# Mutations in an antibody Fv against the ribonuclease P protein component

The target is the ribonuclease P protein component from Alphaproteobacteria: MPGRLPRLTRRGEFLKVAGRGRKAARPGLVLQALPQPAGGLRLGFTATKKIGNAVARNRAKRRLREAARLTLGEAPPAGWDLVLIARDGTGRRPWPALLGDLRGALRQAGVPEGAAEPGLPPGHAPESAREPRP

The starting Fv, with its heavy and light chains each numbered sequentially, is: VH: QVQLVQSGAEVKKPGASVKVSCKAFGYGFLFPNTHWVRQAPGQGLEWVGWIYPVLGLTRYAQKFQGRVTMTRDTSISTAYMELSRLRSDDTAVYYCARTDLGLPPGTFAYWGQGTMVTVSS VL: DIQMTQSPSSVSASVGDRVTIACQASQSISNELNWYQQRPGKAPQLLIYKASTLASGVPSRFSGSGSGTDFTLTINSLQPEDFATYYCQQGYSISLTFGGGTKLEIK

Structure prediction before any mutation:
């Protein structure tokens, strides 16, 4: 059983993901995904200021932490740094929709929900990971 | 389609500051970083830094650390670059640049028209 | 910082010629190398990304190759509109850098 998933905690780690990571926007979150071929899975959680006060931001982040634990915790994909960004709707997004948003964002960014097949290199996103057109 | 429209030319004295704006039109699919790149007359391109508008996170080239500040106003889709303690070798055209949908993050598909900043004593 | 060295700094050529421009990184950047074209008085335009992939609308006479530290831009059968300055740029680091440029002039 996987234990606690490792966290990104330092500004430099968030800057690297923000500068080089693939981005996927869904109604319930923004995902940034950076391949880290030699590493395991690490998660960062943050929130836009548009959510409101600290209580609202912390509640939205808790929902994202729980969604990530349920979606990724059983078989965490190796070779990724992920940042999940709570949006102004994250706190009110129905739970099944929030889980769907996370799964959709992971697909869009080319992140598998479980471990890669044995012998595959971690981390190269499919060329089809794009935002929808208007 | 994305367009980046920058503020007009500036003339400044050494020691002053300048703040250049970059407004994005057609914004709305991916929240890419806005990069700033400058070009002194007759010289090459020089990366200044980036800002990630969603979080306000920034990264600056070492040369500009301590003199440059990048900010944004997400309500009007505008990024800003402020350069302080200007000197004559800061005379340049300053561009903003961004990637496109489906391109790598550090690949500049869109460029502003450029803002000439002249620093003269 | 990753230093990017372009050569030559300038080249004179005629319409129809084949031109090759080199770009060298101070450390491996995998294939994270972009090429830009800049005409006088204009902003740069993306030509090639990921070392070898042509940007949308770029003519097939442009090609890019290389990985690691050594990269090449090739222009086959030069056209009048190709006389410009060309820049390489690494996208590997969170701090980006450009090469010094190669000015392509009409002979």
């Amino acid at each position: 059983m996987p234990g606690r998933l490792p966290r990104l905690t330092r500004r430099g780690e968030f800057l690297k993901v923000a500068g080089r990571g693939r981005k996927a926007a869904r109604p319930g979150l923004v995902l940034q995904a950076l391949p880290q071929p030699a590493g395991g899975l690490r998660l960062g959680f943050t929130a836009t200021k548009k959510i409101g006060n600290a209580v609202a931001r912390n509640r939205a982040k808790r929902r994202l932490r729980e969604a990530a634990r349920l979606t990724l915790g059983e078989a965490p994909p190796a070779g990724w740094d992920l940042v999940l960004i709570a949006r102004d709707g994250t706190g009110r997004r129905p739970w099944p929709a929030l889980l769907g948003d996370l799964r959709g964002a992971l697909r869009q960014a080319g992140v598998p929900e479980g471990a890669a097949e044995p012998g595959l290199p971690p981390g190269h996103a499919p060329e089809s990971a794009r935002e929808p057109r208007p | 389609q994305v367009q980046l429209v920058q503020s007009g030319a500036e003339v400044k004295k050494p020691g002053a500051s300048v703040k250049v704006s970059c407004k994005a039109f057609g914004y709305g699919f991916l929240f890419p970083n806005t990069h700033w790149v400058r070009q002194a007359p007759g010289q090459g391109l020089e990366w200044v830094g980036w800002i990630y508008p969603v979080l306000g996170l920034t990264r600056y080239a070492q040369k500009f650390q301590g003199r440059v500040t990048m900010t944004r106003d997400t309500s009007i889709s505008t990024a800003y670059m402020e350069l302080s303690r200007l000197r004559s070798d800061d005379t340049a055209v300053y561009y903003c640049a961004r990637t496109d949908l489906g391109l790598p993050p550090g690949t500049f598909a869109y460029w502003g028209q450029g803002t000439m900043v002249t620093v003269s004593s | 910082d990753i230093q990017m060295t372009q050569s030559p700094s300038s080249v004179s050529a005629s319409v129809g010629d084949r031109v090759t421009i080199a770009c060298q990184a101070s450390q491996s950047i995998s294939n994270e190398l972009n090429w830009y074209q800049q005409r006088p008085g204009k902003a740069p335009q993306l030509l090639i990304y990921k070392a070898s992939t042509l940007a949308s609308g770029v003519p097939s006479r442009f090609s890019g190759s290389g990985s690691g530290t050594d990269f090449t831009l090739t222009i086959n059968s030069l056209q009048p509109e190709d006389f410009a300055t060309y820049y390489c740029q690494q996208g590997y680091s969170i701090s980006l850098t450009f090469g010094g440029g190669t000015k392509l002039e009409i002979k």

All structures and binding changes here come from a computer model's assessment of each variant's interface, not from measurement.

## 1. Heavy L57→E

Heavy L57→E is expected to weaken binding severely. In the starting design, our first parent, this CDR-H2 leucine rests against F14 of the target. With glutamate there, the model cannot place the Fv with any confidence, so we have no new contacts to inspect. The likely trouble is that a carboxylate is costly to strip of water and makes a poor partner for a phenyl ring. We keep the leucine.

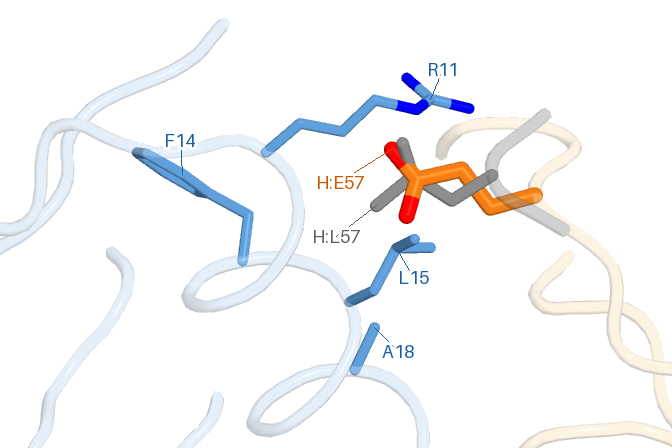
Heavy L57→E, with the old side chain in gray, the new one in orange, and target R11, F14, L15 and A18 in blue. The close-ups each come from a single predicted structure, whose polar contacts are dashed; some don't hold up in repeat predictions, and the text doesn't count them.

## 2. Heavy V54→L

With heavy V54→L, predicted binding goes up sharply. The valine, also in CDR-H2, reaches only target I85. Leucine holds on to I85 and adds target V30, another strand residue, along with T48 in a loop. It looks as though one more carbon lets the side chain span a largely nonpolar patch that valine only partly covers. This mutant becomes the parent.

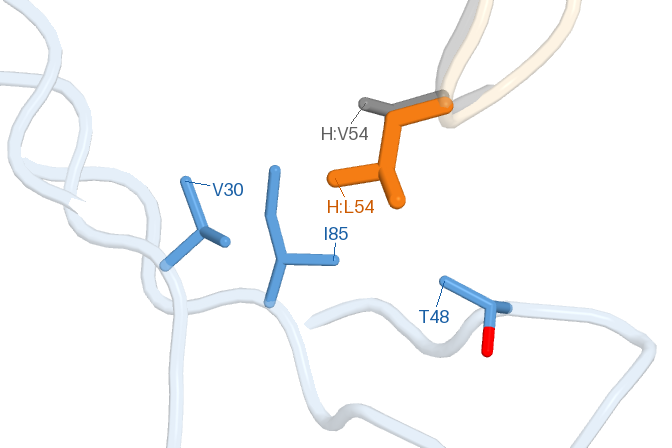
Heavy V54→L beside target V30, T48 and I85.

## 3. Heavy P105→W

If the Fv acquires heavy P105→W, the complex is predicted to be much less stable. The parent's CDR-H3 proline lies against the target at R20, whereas the mutant has no reliable docking arrangement. Proline is compact and restricts its own backbone, so tryptophan may both crowd the interface and loosen the loop. I can't separate those effects here, and the proline stays.

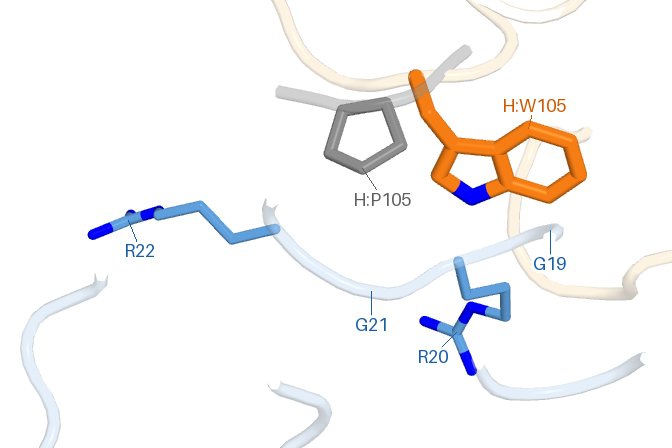
Heavy P105→W with the target stretch G19, R20, G21 and R22.

## 4. Light Y92→F

Light Y92→F is essentially neutral for modelled binding. This CDR-L3 tyrosine hydrogen-bonds to target R20 through its backbone, and phenylalanine makes the same bond, as you would expect when only the ring hydroxyl is removed. Nearby, light I94 loses its contact with target L15, apparently at little cost. With nothing gained, the parent keeps its tyrosine.

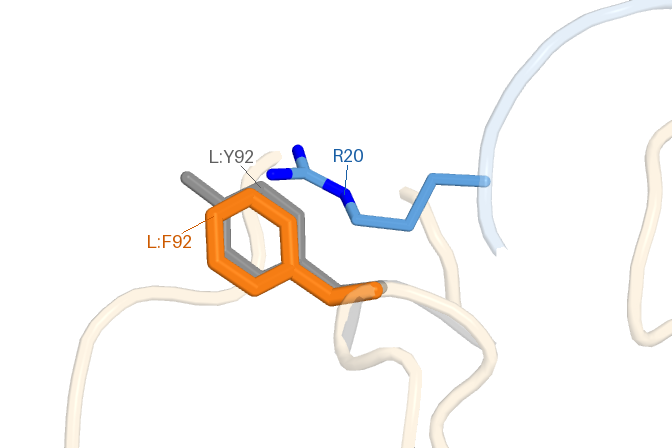
Light Y92→F next to target R20.

## 5. Heavy F31→V

My reading of the prediction is that heavy F31→V strengthens binding. In the parent, this CDR-H1 phenylalanine lies against target A25, V30 and R87. Valine gives up A25 and R87, keeps V30, and settles against target K23, to which its backbone also forms a hydrogen bond.

Other heavy-chain residues pick up contacts too: N33 gains a hydrogen bond to target K23, and Y52 now meets target A18. I infer that the smaller side chain lets the heavy-chain loops seat more snugly. Heavy V31 joins L54 in the new parent.

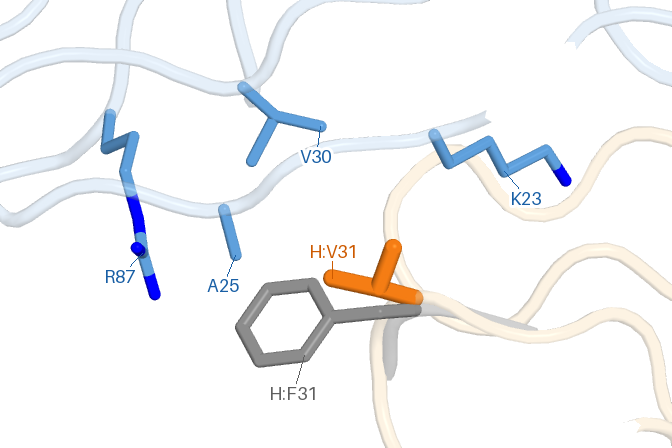
Heavy F31→V among target K23, A25, V30 and R87.

## 6. Heavy L54→W

As for heavy L54→W, computed affinity for the target falls steeply. Leucine fits against target V30, T48 and I85, but with tryptophan the model finds no convincing complex. Taken with the valine result, this suggests a patch with a preferred size: valine is a little short, while the broad, rigid indole is probably more than it can take. Leucine is retained.

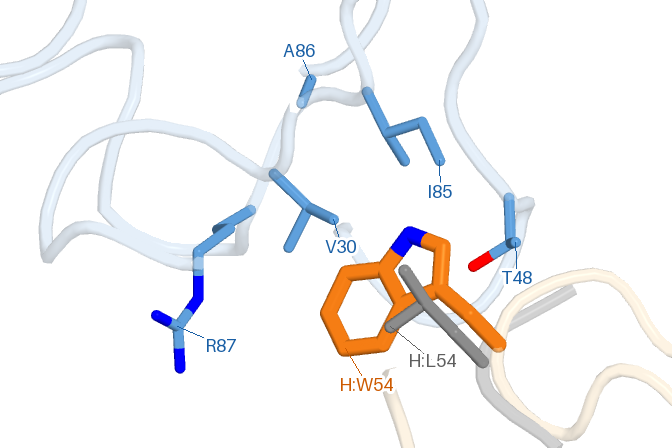
Heavy L54→W with target V30, T48, I85, A86 and R87.

## 7. Light Y92→D

Light Y92→D is expected to leave binding about as it is. Aspartate preserves the tyrosine's backbone hydrogen bond to target R20 and adds a salt bridge to the same arginine. That looks attractive in the structure, yet brings no clear benefit. Perhaps the ion pair only just repays the cost of taking both charges partly out of water. The parent is unchanged.

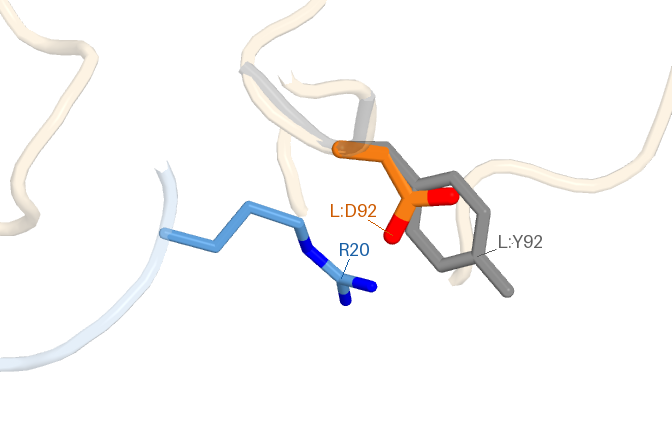
Light Y92→D alongside target R20.

## 8. Heavy N33→Q

With heavy N33→Q, predicted binding drops a long way. The CDR-H1 asparagine makes two hydrogen bonds, one to the backbone of target A18 and one to target K23. Glutamine bonds to the backbones of target A18 and G19 but lets go of K23.

Heavy V31 also loses its backbone bond to target K23, and heavy Y52 comes off target A18, undoing several of the contacts that arrived with mutant 5. The amide chemistry is the same, so I suspect the extra methylene pushes the heavy chain out of register. We stay with asparagine.

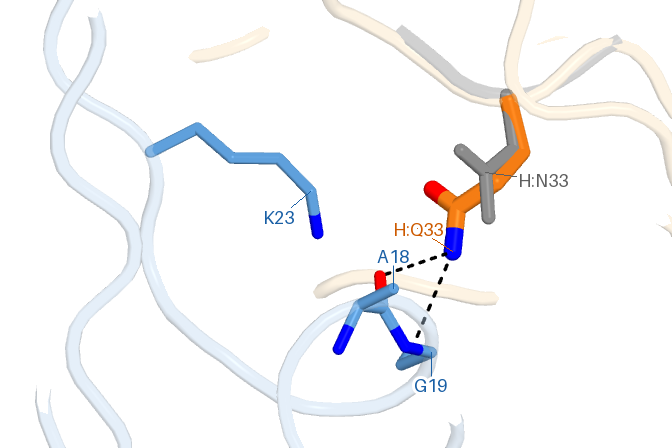
Heavy N33→Q near target A18, G19 and K23, with the parent superimposed on the mutant's pose.

## 9. Heavy V31→W

Should the Fv take on heavy V31→W, the modelled complex becomes far less stable. Valine contacts target K23 and V30 and makes a backbone hydrogen bond to K23, while tryptophan merely grazes that lysine.

The disturbance reaches all three heavy-chain CDRs. Heavy N33 loses its bond to target K23, heavy Y52 leaves target A18, and heavy P105 leaves target R22. Light K50 also ends up near that arginine, putting two positive charges together. The indole seems hard to accommodate without shifting the Fv, and valine stays.

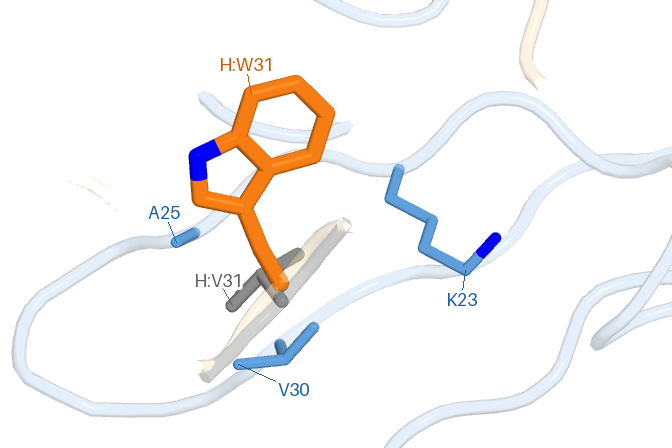
Heavy V31→W with target K23, A25 and V30.

## 10. Heavy L55→P

Heavy L55→P is strongly unfavorable for predicted binding. This leucine covers target T46, T48 and I85, extending the patch held by heavy L54. Proline makes no consistent contact with the target, and heavy V31 loses its hold on target V30 as well. Proline lacks leucine's reach, and its backbone constraint may also distort CDR-H2. The mutation is not carried forward.

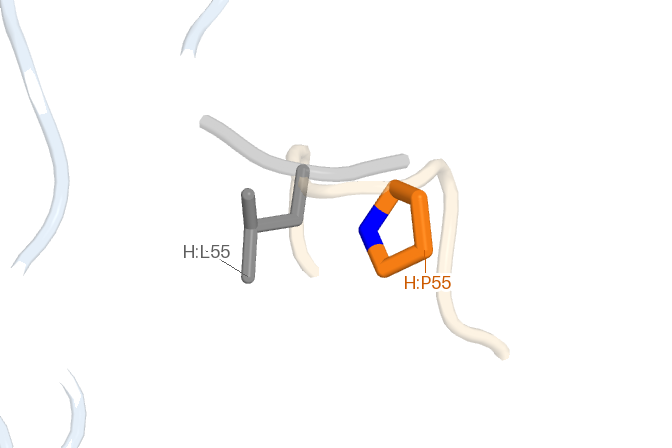
Heavy L55→P, with the parent superimposed on the mutant's pose and no target residue near enough to draw.

## 11. Heavy P105→N

Going by the model, I expect heavy P105→N to weaken binding. In the current parent, the proline lies along target R20, G21 and R22, where a helix gives way to a strand. Asparagine trades that packing for hydrogen bonds to the backbones of target A18 and G19.

Meanwhile, heavy Y52 loses its hydrogen bond to target Q32, and light K50 approaches the like-charged target R22. The new polar contacts apparently do not make up for proline's fit or rigidity, though the penalty is smaller than with tryptophan. Proline remains in the parent.

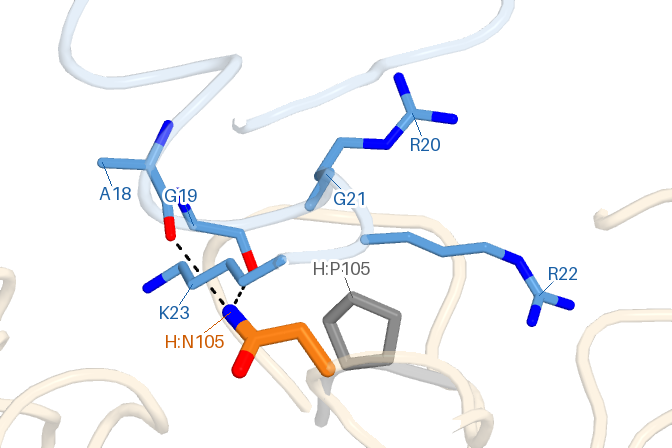
Heavy P105→N beside the target segment from A18 to K23.

## 12. Heavy L101→M

As for heavy L101→M, computed affinity is about the same. This CDR-H3 leucine only brushes target R22 and K23. The more flexible methionine makes fuller contact with K23, but that does not translate into a gain. I take the position to be peripheral, although one conservative mutation is thin evidence. We keep leucine.

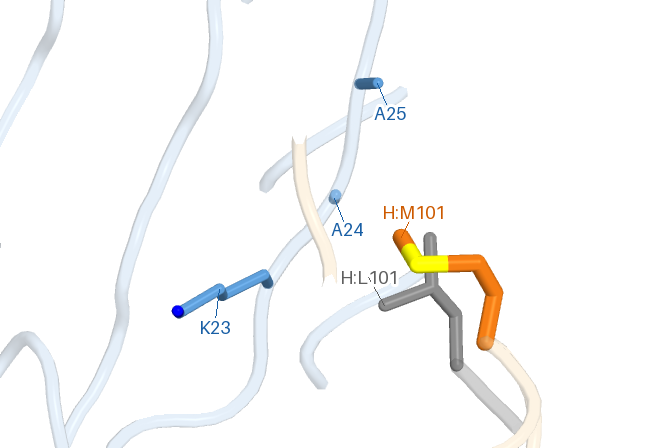
Heavy L101→M near target K23, A24 and A25.

## 13. Light Y92→K

Light Y92→K is expected to make little difference to binding. Lysine brings a positive charge close to target R20, which ought to be unwelcome, but the backbone hydrogen bond to that arginine survives. Tyrosine, phenylalanine, aspartate and lysine all make this bond and all fare alike. The simplest reading is that the main chain does the work here and side-chain charge counts for little. Tyrosine stays.

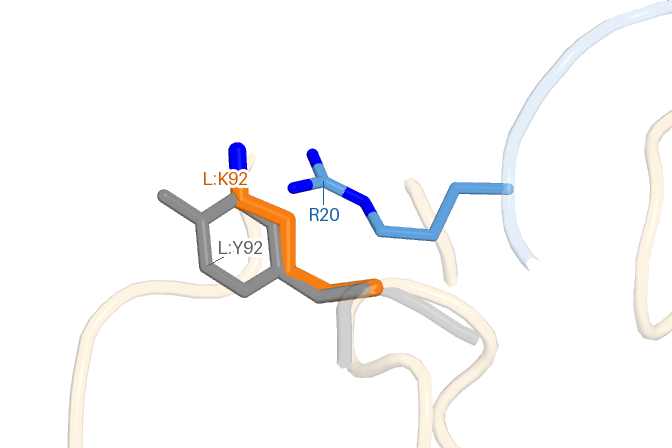
Light Y92→K beside target R20.

## 14. Heavy Y52→F

With heavy Y52→F, predicted binding goes up. The CDR-H2 tyrosine contacts target A18, K23, Q32 and I85 and hydrogen-bonds to Q32. Phenylalanine keeps the ring against K23, Q32 and I85, while losing both the hydrogen bond and the A18 contact.

The contacts alone do not explain the improvement. One possibility is that burying the hydroxyl costs more than its hydrogen bond returns. This mutant becomes the parent, which now carries heavy V31, F52 and L54.

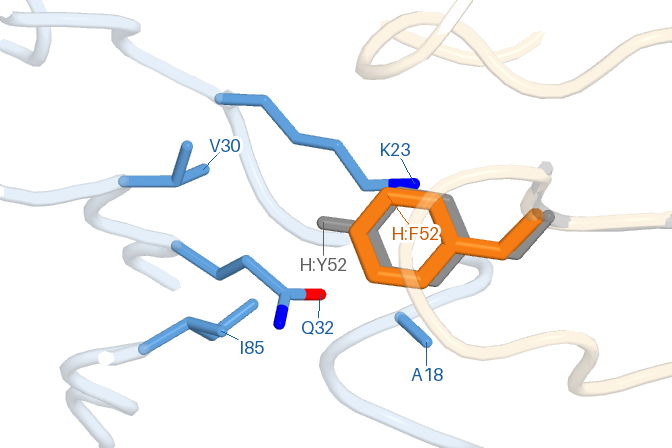
Heavy Y52→F among target A18, K23, V30, Q32 and I85.

## 15. Heavy V31→W

If the parent with heavy F52 acquires heavy V31→W, the complex is predicted to be much less stable. Valine here touches target K23 and V30. Tryptophan keeps both and adds target A25, so unlike in mutant 9 there is no loss of contacts to blame.

Still, tryptophan does badly in two backgrounds, and phenylalanine also trails valine. That pattern suggests a large aromatic is a liability at this position even when it finds a surface to lie on. We keep valine.

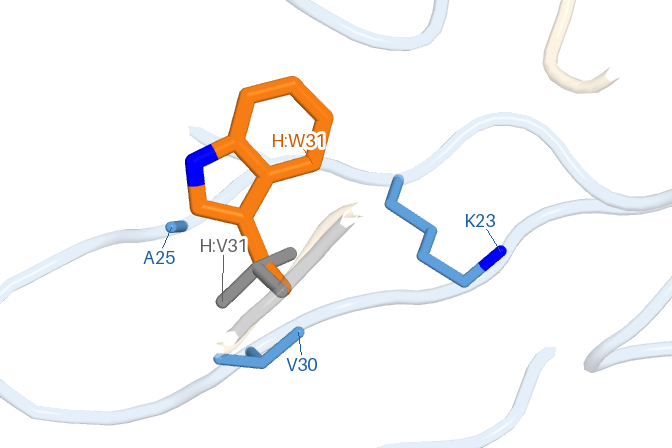
Heavy V31→W in the heavy F52 background, with target K23, A25 and V30.

## 16. Heavy P105→K

Heavy P105→K is highly unfavorable for modelled binding. Where proline follows target R20, G21 and R22, lysine contacts only R20 and sets its own positive charge close to that arginine. Heavy F52 picks up a contact with target A18, which does not rescue the mutant. Repulsion probably contributes, but aromatic, polar and charged replacements all fall short here, pointing to the loss of proline's shape as the common cause. The parent stands.

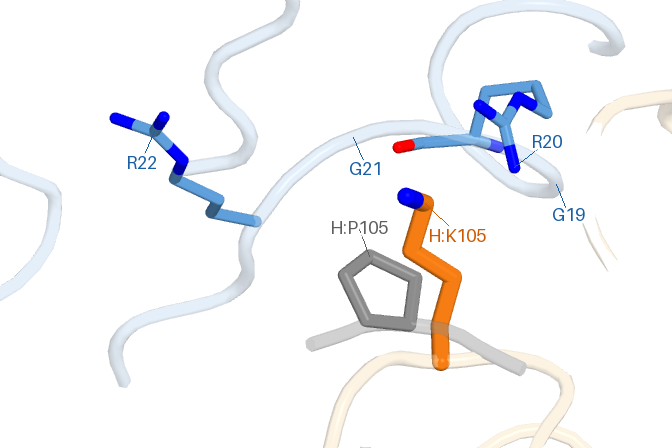
Heavy P105→K alongside target G19, R20, G21 and R22.

## The best design and what the target wants

The best design of the series carries heavy F31→V, Y52→F and V54→L, and is predicted to bind far better than the starting Fv.

Its sequence is: VH: QVQLVQSGAEVKKPGASVKVSCKAFGYGFLVPNTHWVRQAPGQGLEWVGWIFPLLGLTRYAQKFQGRVTMTRDTSISTAYMELSRLRSDDTAVYYCARTDLGLPPGTFAYWGQGTMVTVSS VL: DIQMTQSPSSVSASVGDRVTIACQASQSISNELNWYQQRPGKAPQLLIYKASTLASGVPSRFSGSGSGTDFTLTINSLQPEDFATYYCQQGYSISLTFGGGTKLEIK

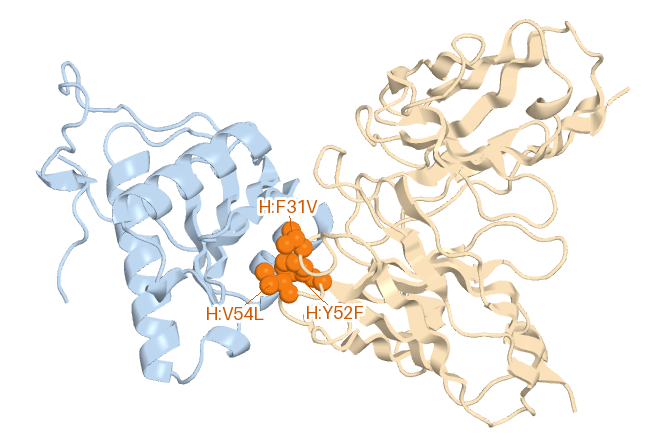
The whole final complex, with the target in pale blue, the Fv in pale orange, and the side chains of heavy V31, F52 and L54 as orange spheres.

The predictions favor a hydrophobic CDR-H2 laid across the target's strands. Heavy F52, L54 and L55 converge on target I85 and between them cover target K23, V30, Q32, T46 and T48. Among the residues tried, a plain phenyl ring does best at heavy 52, and leucine at heavy 54 and 55. On the helical part of the site, heavy L57 meets target L15 in the final complex, and heavy W50, which is never varied, lies on target A18 and G19.

Around that core, the predictions prefer compact side chains. Heavy 31 does best as a valine against target K23 and V30, heavy 33 as a short amide linking the target's A18 backbone to K23, and heavy 105 as a proline along target R20 to R22. Light 92 contributes a backbone hydrogen bond to target R20 and tolerates aromatic, acidic and basic side chains alike.

The changes to avoid, by these predictions, are all on the heavy chain: tryptophan at 31, 54 or 105, a longer amide at 33, proline at 55, glutamate at 57, and asparagine or lysine at 105. Although the site is rich in lysine and arginine, the one added salt bridge brings no predicted gain. What the model favors here is nonpolar side chains sized to fit the surface.